Designing a minibinder for a tail fiber assembly protein

The starting design is an 89-residue helical minibinder that lays its fourth helix against a helical face of the target, an Enterobacteriaceae tail fiber assembly protein. Its third helix reaches the polar residues alongside. Every structure and binding effect here is computed, not measured.

Target sequence: MIFPSGIGWAYDGKEFSPPPPPQKTHEEHVALAENQRLGLAAAAEQSISLMRTKLLMGRKLTEAETAKVNAVLDYIDELNSLDMSEAPDIEWPAIVYD

Starting binder: MSIREVLRILVRFVPADVLLDHFREALKKGKYDYRYWMRRLKKKHGVEGALLFYMGLREAGMSFREFYRRLAENPEEAIRFLERKRAEQ

Predicted starting complex, target first:
Amino acid sequence: MIFPSGIGWAYDGKEFSPPPPPQKTHEEHVALAENQRLGLAAAAEQSISLMRTKLLMGRKLTEAETAKVNAVLDYIDELNSLDMSEAPDIEWPAIVYD
Amino acid sequence: MSIREVLRILVRFVPADVLLDHFREALKKGKYDYRYWMRRLKKKHGVEGALLFYMGLREAGMSFREFYRRLAENPEEAIRFLERKRAEQ
Repeated sequence: MIFPSGIGWAYDGKEFSPPPPPQKTHEEHVALAENQRLGLAAAAEQSISLMRTKLLMGRKLTEAETAKVNAVLDYIDELNSLDMSEAPDIEWPAIVYD
Repeated sequence: MSIREVLRILVRFVPADVLLDHFREALKKGKYDYRYWMRRLKKKHGVEGALLFYMGLREAGMSFREFYRRLAENPEEAIRFLERKRAEQ
């Protein structure tokens, strides 16, 4: 027994045509959006890696460093506030450091 | 990863007393909105405290949002764990 082939193929009375490519499921869109969120957060974290190291060594941040950390944390908070169930229609925030 | 495993990592970044006070306030208020607690953390402990908390969670592989969701499931367990860690210090 061979599984039916051609499921989803169309016949116009002369020839068969292949089914359209599968659409991404809602779950697939959500997974892609989650990956995007993780990548954006990781890049933002990298931008303040020096400030992290300074704090772990017990050093104080400068006023400029504090402003940058605050902006990055606010950006990551905004990323995490996004409703991924609305994927693929996500309004991704942009980060402005200066 | 269990909340205890996360807390074991987190105490390396944020003193147990700070975490206890924070979670006891959350339990008392019955509130686990991570944006509310992020702002509260910044007010009480500065951007530096917030960054250290964030870095501890990232080391554990957990977001603020997921952490507070998990905390809401059993805040008493988190508090008991931290009470033990504080007593060991």

Each round makes one or more swaps in the reference, the best binder so far.

1. Binder K42, in helix 3, hydrogen-bonds to target N70 and forms a salt bridge with D74. With K to R at position 42, is predicted binding up, down or flat? Flat, so the reference stands. R keeps the salt bridge, which may be enough, and trades the hydrogen bond for packing against target L73.

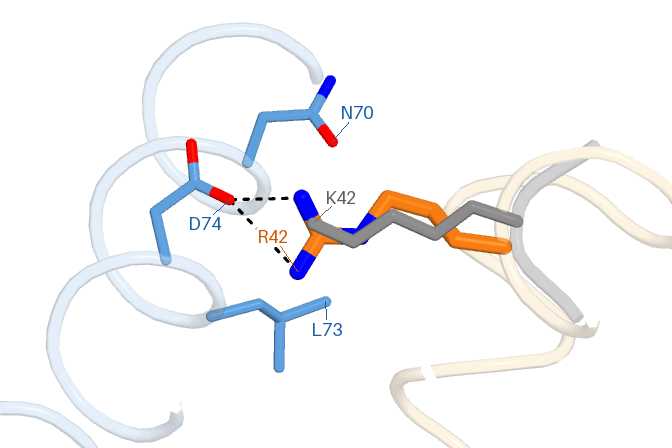
K to R at binder position 42 beside target N70, L73 and D74, with the old side chain gray, the new orange and the target's residues blue. Only one of the repeated predictions is pictured each time, with dashes for its possible hydrogen bonds; only those that persist from model to model count as bonds in the text.

2. Binder Y54 hydrogen-bonds to target E45 and rests against E45, L73 and I76, while binder R65 sits near the like-charged target R37. True or false: Y to F at position 54, with R to K at 65, changes predicted binding very little. False; it deteriorates sharply, and the pair is dropped. The complex cannot be modelled confidently. Losing the hydroxyl that bonds to E45 is a plausible cause, but neither swap is isolated.

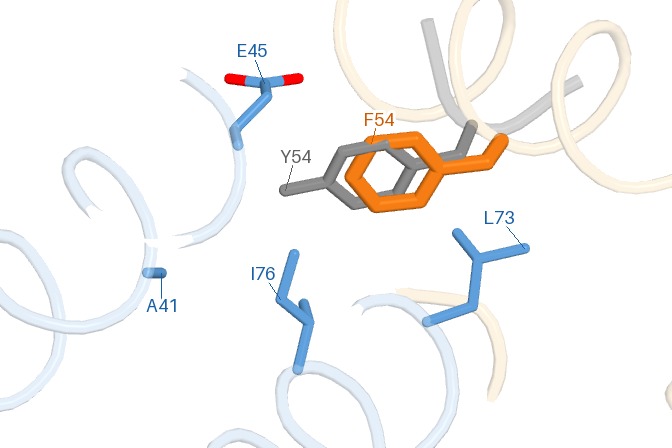
Y to F at binder position 54, with target A41, E45, L73 and I76.

3. Binder L51, in helix 4, nestles among target I48, L55, V69 and L73. Assume L to F at position 51. Is binding predicted to drop? No, it rises greatly, making this the new reference. The ring keeps those neighbors and adds target M51 and R52, probably filling this largely hydrophobic pocket more fully. Binder E48 also gains a hydrogen bond to the backbone of target L61.

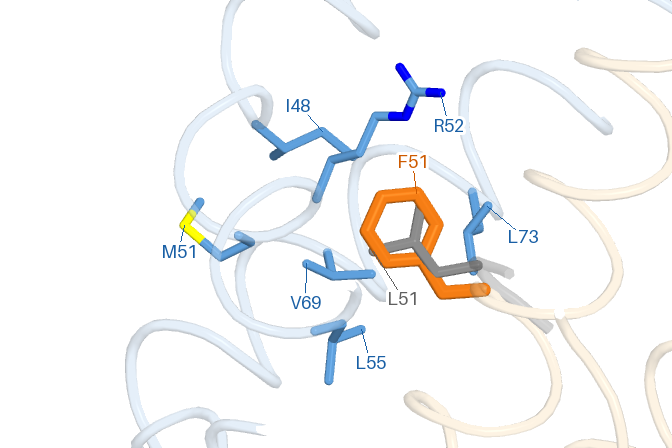
L to F at binder position 51, with target I48, M51, R52, L55, V69 and L73.

4. Binder V47, also in helix 4, fits against target T66, V69 and N70. What happens to binding with V to L at position 47? It likely falls a long way, so V stays. No dependable binding arrangement emerges. L is just as nonpolar but longer, suggesting that room is limited.

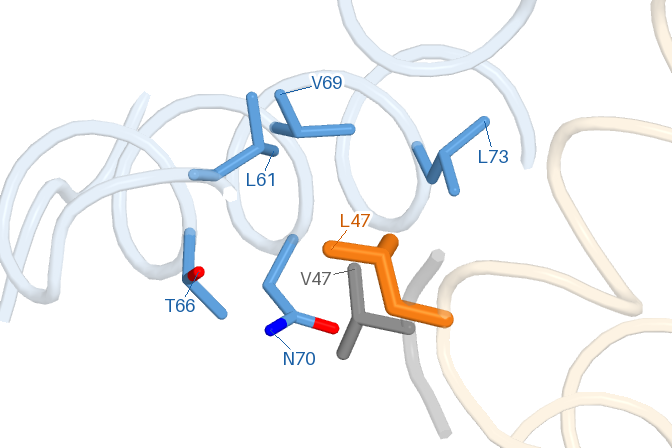
V to L at binder position 47, with target L61, T66, V69, N70 and L73.

5. Next comes V to H at position 47, facing the same target T66, V69 and N70. Is predicted binding preserved? No, it is greatly reduced, and the swap is discarded. The binder's placement is again uncertain. A bulkier, polar ring may be hard to accommodate here.

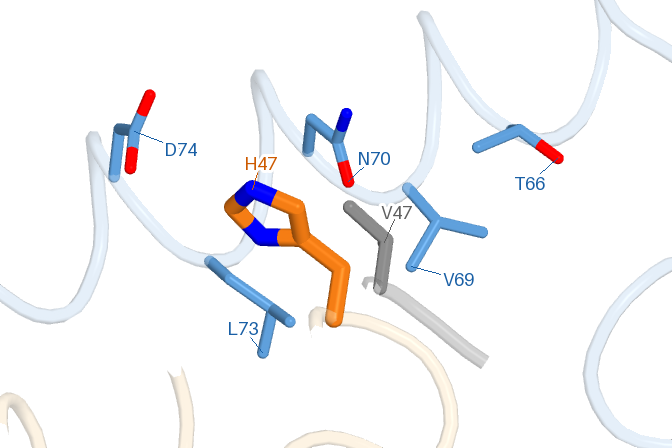
V to H at binder position 47, with target T66, V69, N70, L73 and D74.

6. Binder R65, in helix 5, now hydrogen-bonds to the backbone of target N80. Is R to M at position 65 predicted to strengthen or weaken binding? Neither; it stays about the same, and R remains. M only grazes N80, so that bond seems to contribute little.

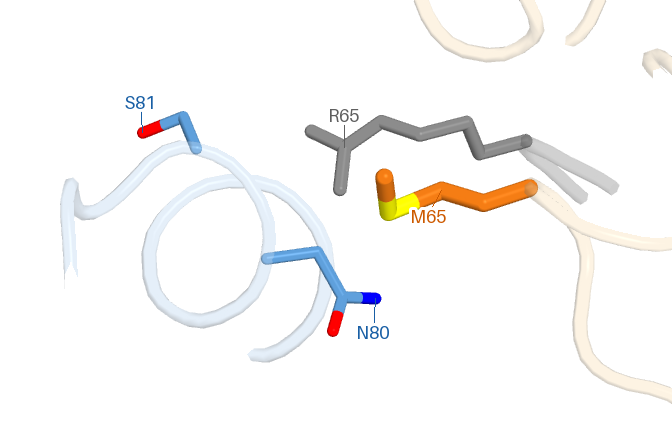
R to M at binder position 65, with target N80 and S81.

7. Binder M55, in helix 4, leans on target R52 and L55. Does M to K at position 55 send predicted binding up, down or nowhere? Far down, so M stays. The modelled complex is unreliable, but K would plausibly bring a positive charge against R52 and a hydrophobic surface.

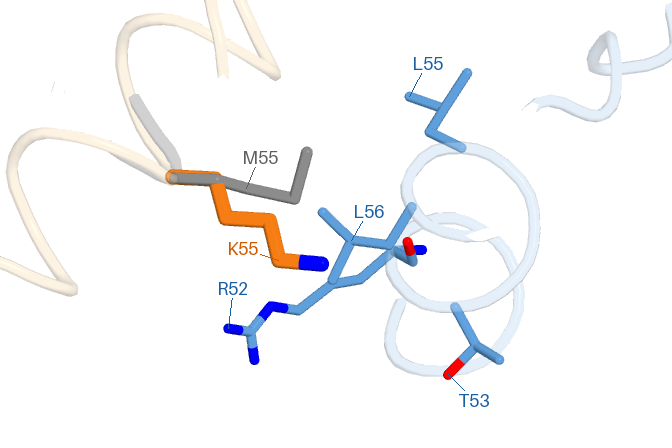
M to K at binder position 55, overlaid on the earlier design's pose, with target R52, T53, L55 and L56.

8. Binder G49 lies in helix 4 without lasting target contact. True or false: G to K at position 49 leaves predicted binding nearly unchanged. False; it improves, and this becomes the reference. K makes no lasting contact either, so the interface does not explain the gain. Replacing flexible G may steady the helix.

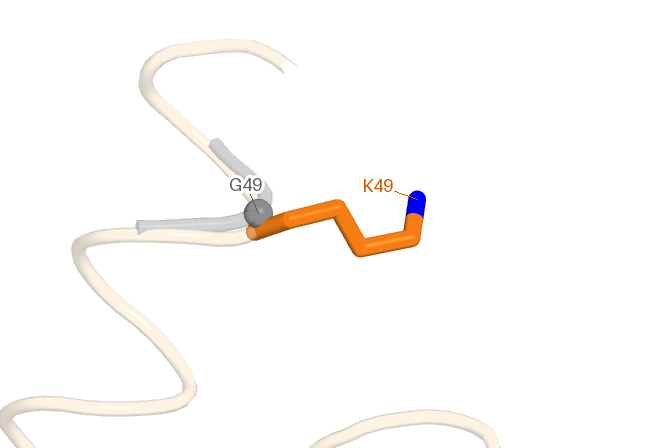
G to K at binder position 49, with no target residue near enough to draw.

9. Take V to I at position 18, Y to P at 32, K to A at 49 and F to L at 51. Of these binder residues, only F51 consistently meets the target, in the pocket around L55 and L73. Is binding predicted to drop? Yes, steeply, and the set is rejected. L loses touch with target M51, and the other new residues stay off the interface. Altered packing or an altered fold could be responsible, but no single swap can be blamed.

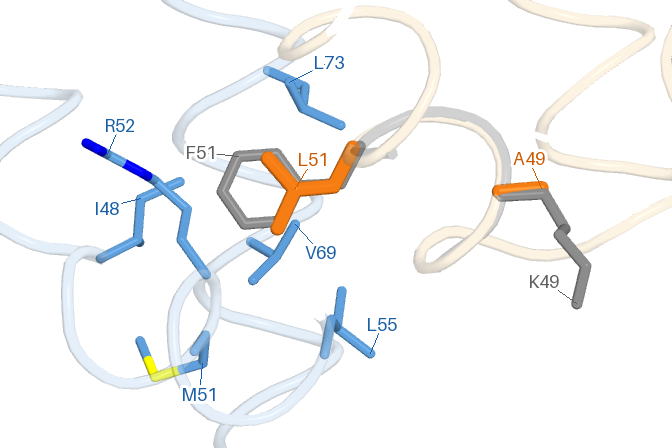
F to L at binder position 51 and K to A at 49, with target I48, M51, R52, L55, V69 and L73.

10. Binder L27, in helix 2, and W37, in helix 3, have no regular target partners. What happens to binding with L to K at position 27 and W to Q at 37? It likely stays put, as does the reference. Neither replacement engages the target, which may explain the indifference.

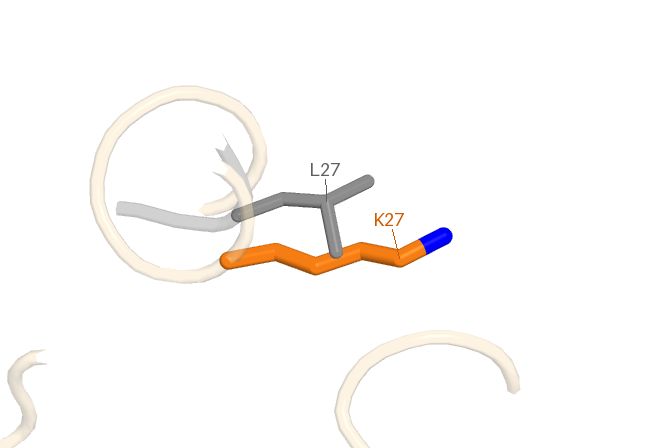
L to K at binder position 27, with no target residue within drawing range.

11. Binder V47 still sits against target T66, V69 and N70. Is predicted binding preserved with V to I at position 47? No, it is much reduced, and V is kept. I touches the same residues, while binder M55 loses contact with target L56. As with L and H, extra bulk may push the helix out of position.

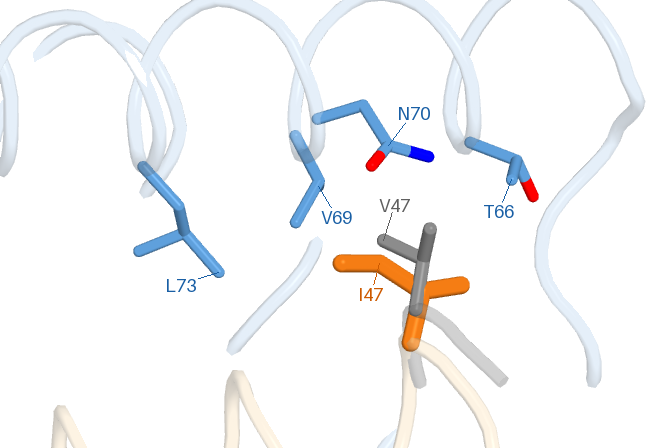
V to I at binder position 47, with target T66, V69, N70 and L73.

12. Binder Y34, in helix 3, hydrogen-bonds to the backbone of target N80, and binder A50 just brushes target L73. Are Y to S at position 34 and A to G at 50 predicted to strengthen or weaken binding? To strengthen it, so both enter the reference. S gives up the bond, G still skims L73, and binder M55 regains an earlier contact with target L55. Smaller residues may let the helices settle better, though neither swap is tested alone.

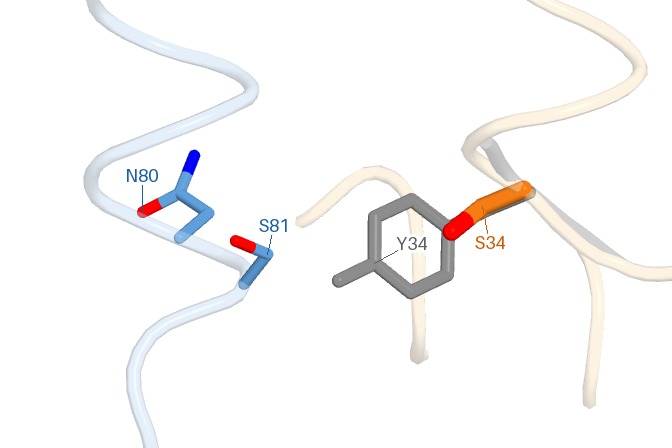
Y to S at binder position 34, with target N80 and S81.

13. Now combine W to Q at position 37, F to L at 51, F to T at 64 and R to K at 65. Binder F51 fills the hydrophobic pocket, and the others currently hold no stable target contact. Is predicted binding up, down or flat? Up, and all are carried forward. L51 keeps its pocket neighbors except target I48, and Q37 stays clear. T64 hydrogen-bonds to target D77, and K65 to the backbone of N80. Binder M38 reaches target D77, binder R35 reaches E78, and binder R39 forms a salt bridge with D74, while binder F13 leaves target L56. The wider polar interface may offset the smaller pocket residue, but the credit belongs to the set.

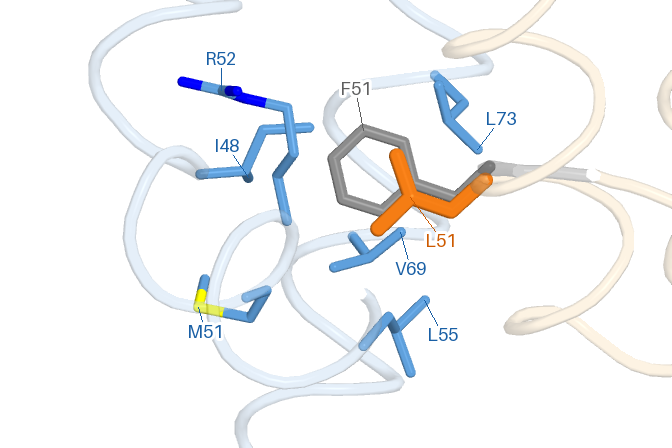
F to L at binder position 51, with target I48, M51, R52, L55, V69 and L73.

14. Binder K65 lies against target N80 and bonds to its backbone. True or false: K to W at position 65 barely changes predicted binding. True, and K remains. W loses the bond but rests on target N80 and S81. This edge of the site appears to accept very different side chains.

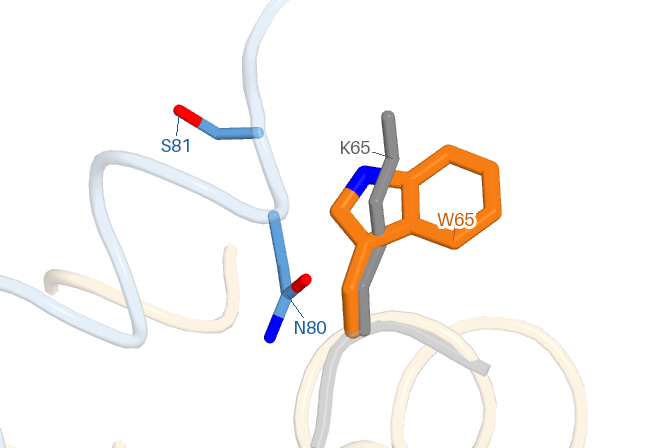
K to W at binder position 65, with target N80 and S81.

15. Binder R35, in helix 3, runs along target D77 and E78. Assume R to Y at position 35. Is binding predicted to drop? No, it stays level, and the reference is unchanged. Y covers both residues and also target D74, suggesting that positive charge is optional at this position.

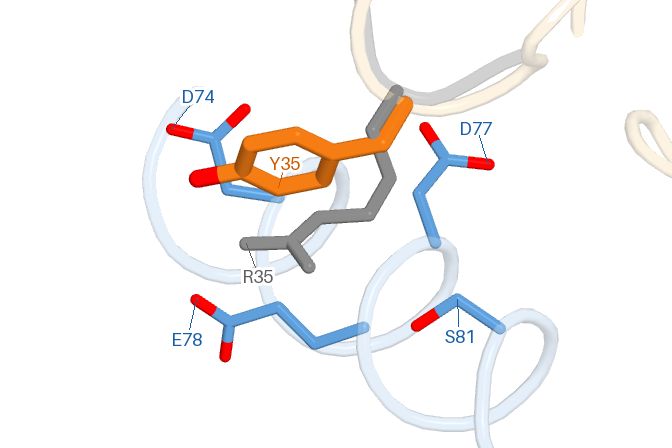
R to Y at binder position 35, with target D74, D77, E78 and S81.

16. Binder K42 now hydrogen-bonds to both the side chain and backbone of target N70, besides pairing with D74. What happens to binding with K to N at position 42? It likely plunges, so K stays. No trustworthy complex is found. Since R was tolerated, the short, neutral N probably lacks the reach and charge that D74 favors.

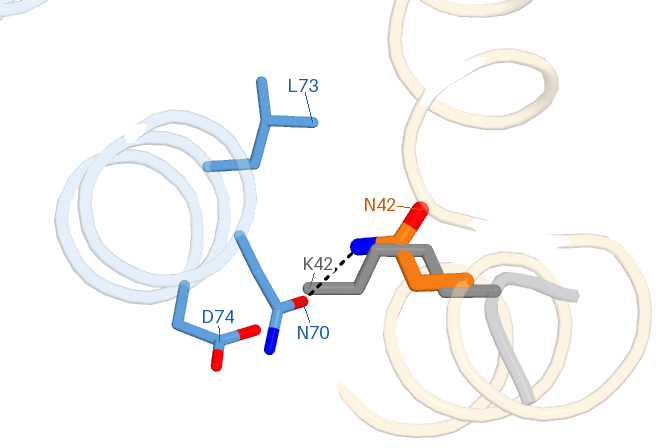
K to N at binder position 42, with target N70, L73 and D74.

17. Consider R to W at position 35, E to R at 48, L to H at 51 and S to P at 63. Binder R35 lies on target D77 and E78, and binder E48 meets target L55 and bonds to the backbone of L61. Binder L51 occupies the pocket, and loop residue S63 grazes target N80. Is predicted binding preserved? No, it is severely reduced, and the set is abandoned. The binder cannot be placed with confidence. Polar H in the pocket and the charge reversal at 48 are suspects, but their effects cannot be separated.

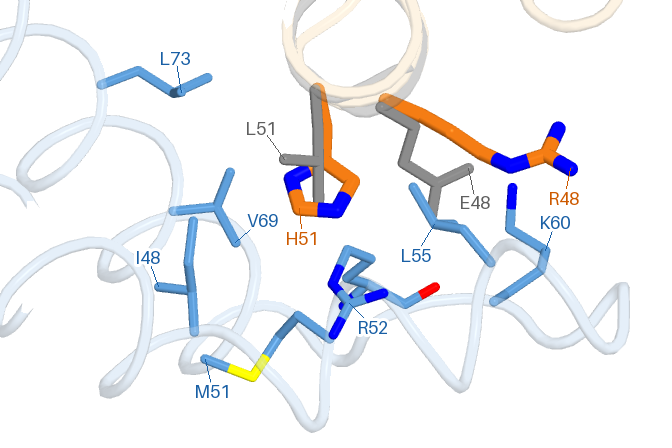
L to H at binder position 51 and E to R at 48, overlaid on the earlier pose, with target I48, M51, R52, L55, K60, V69 and L73.

The best design is the reference from round 13, predicted to bind far better than the start, with a confidently modelled interface. It carries S34, Q37, K49, G50, T64 and K65.

Final binder: MSIREVLRILVRFVPADVLLDHFREALKKGKYDSRYQMRRLKKKHGVEKGLLFYMGLREAGMSTKEFYRRLAENPEEAIRFLERKRAEQ

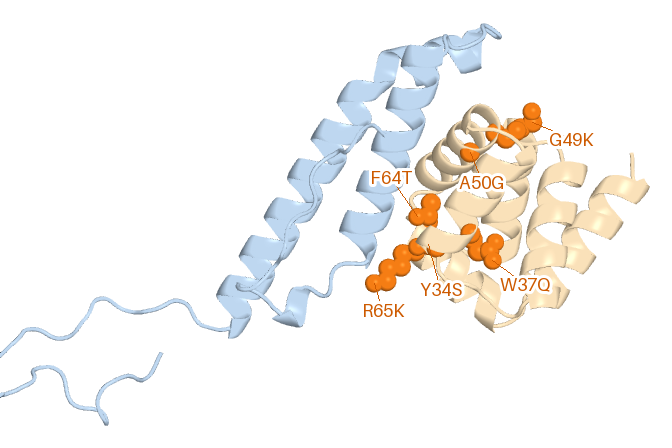
The final complex, with the target pale blue, the binder pale orange and side chains that differ from the start as orange spheres.

For this target, the predictions favor a hydrophobic helix face bordered by polar contacts. On binder helix 4, that means compact V47 against target T66, V69 and N70, and L or F at 51, depending on the surrounding swaps, in the pocket around target L55 and L73. Uncharged M55 suits target R52, and K is preferred to G at binder position 49. Binder E48 and Y54, which bond to target L61 and E45, are retained but never varied alone.

Along the polar border, the predictions favor long, positive K or R at binder position 42, facing target D74. Binder R39 and T64 add bonds to target D74 and D77, while binder positions 35 and 65 allow some variety. The swaps to avoid are a larger residue at 47, K at 55 and short, neutral N at 42.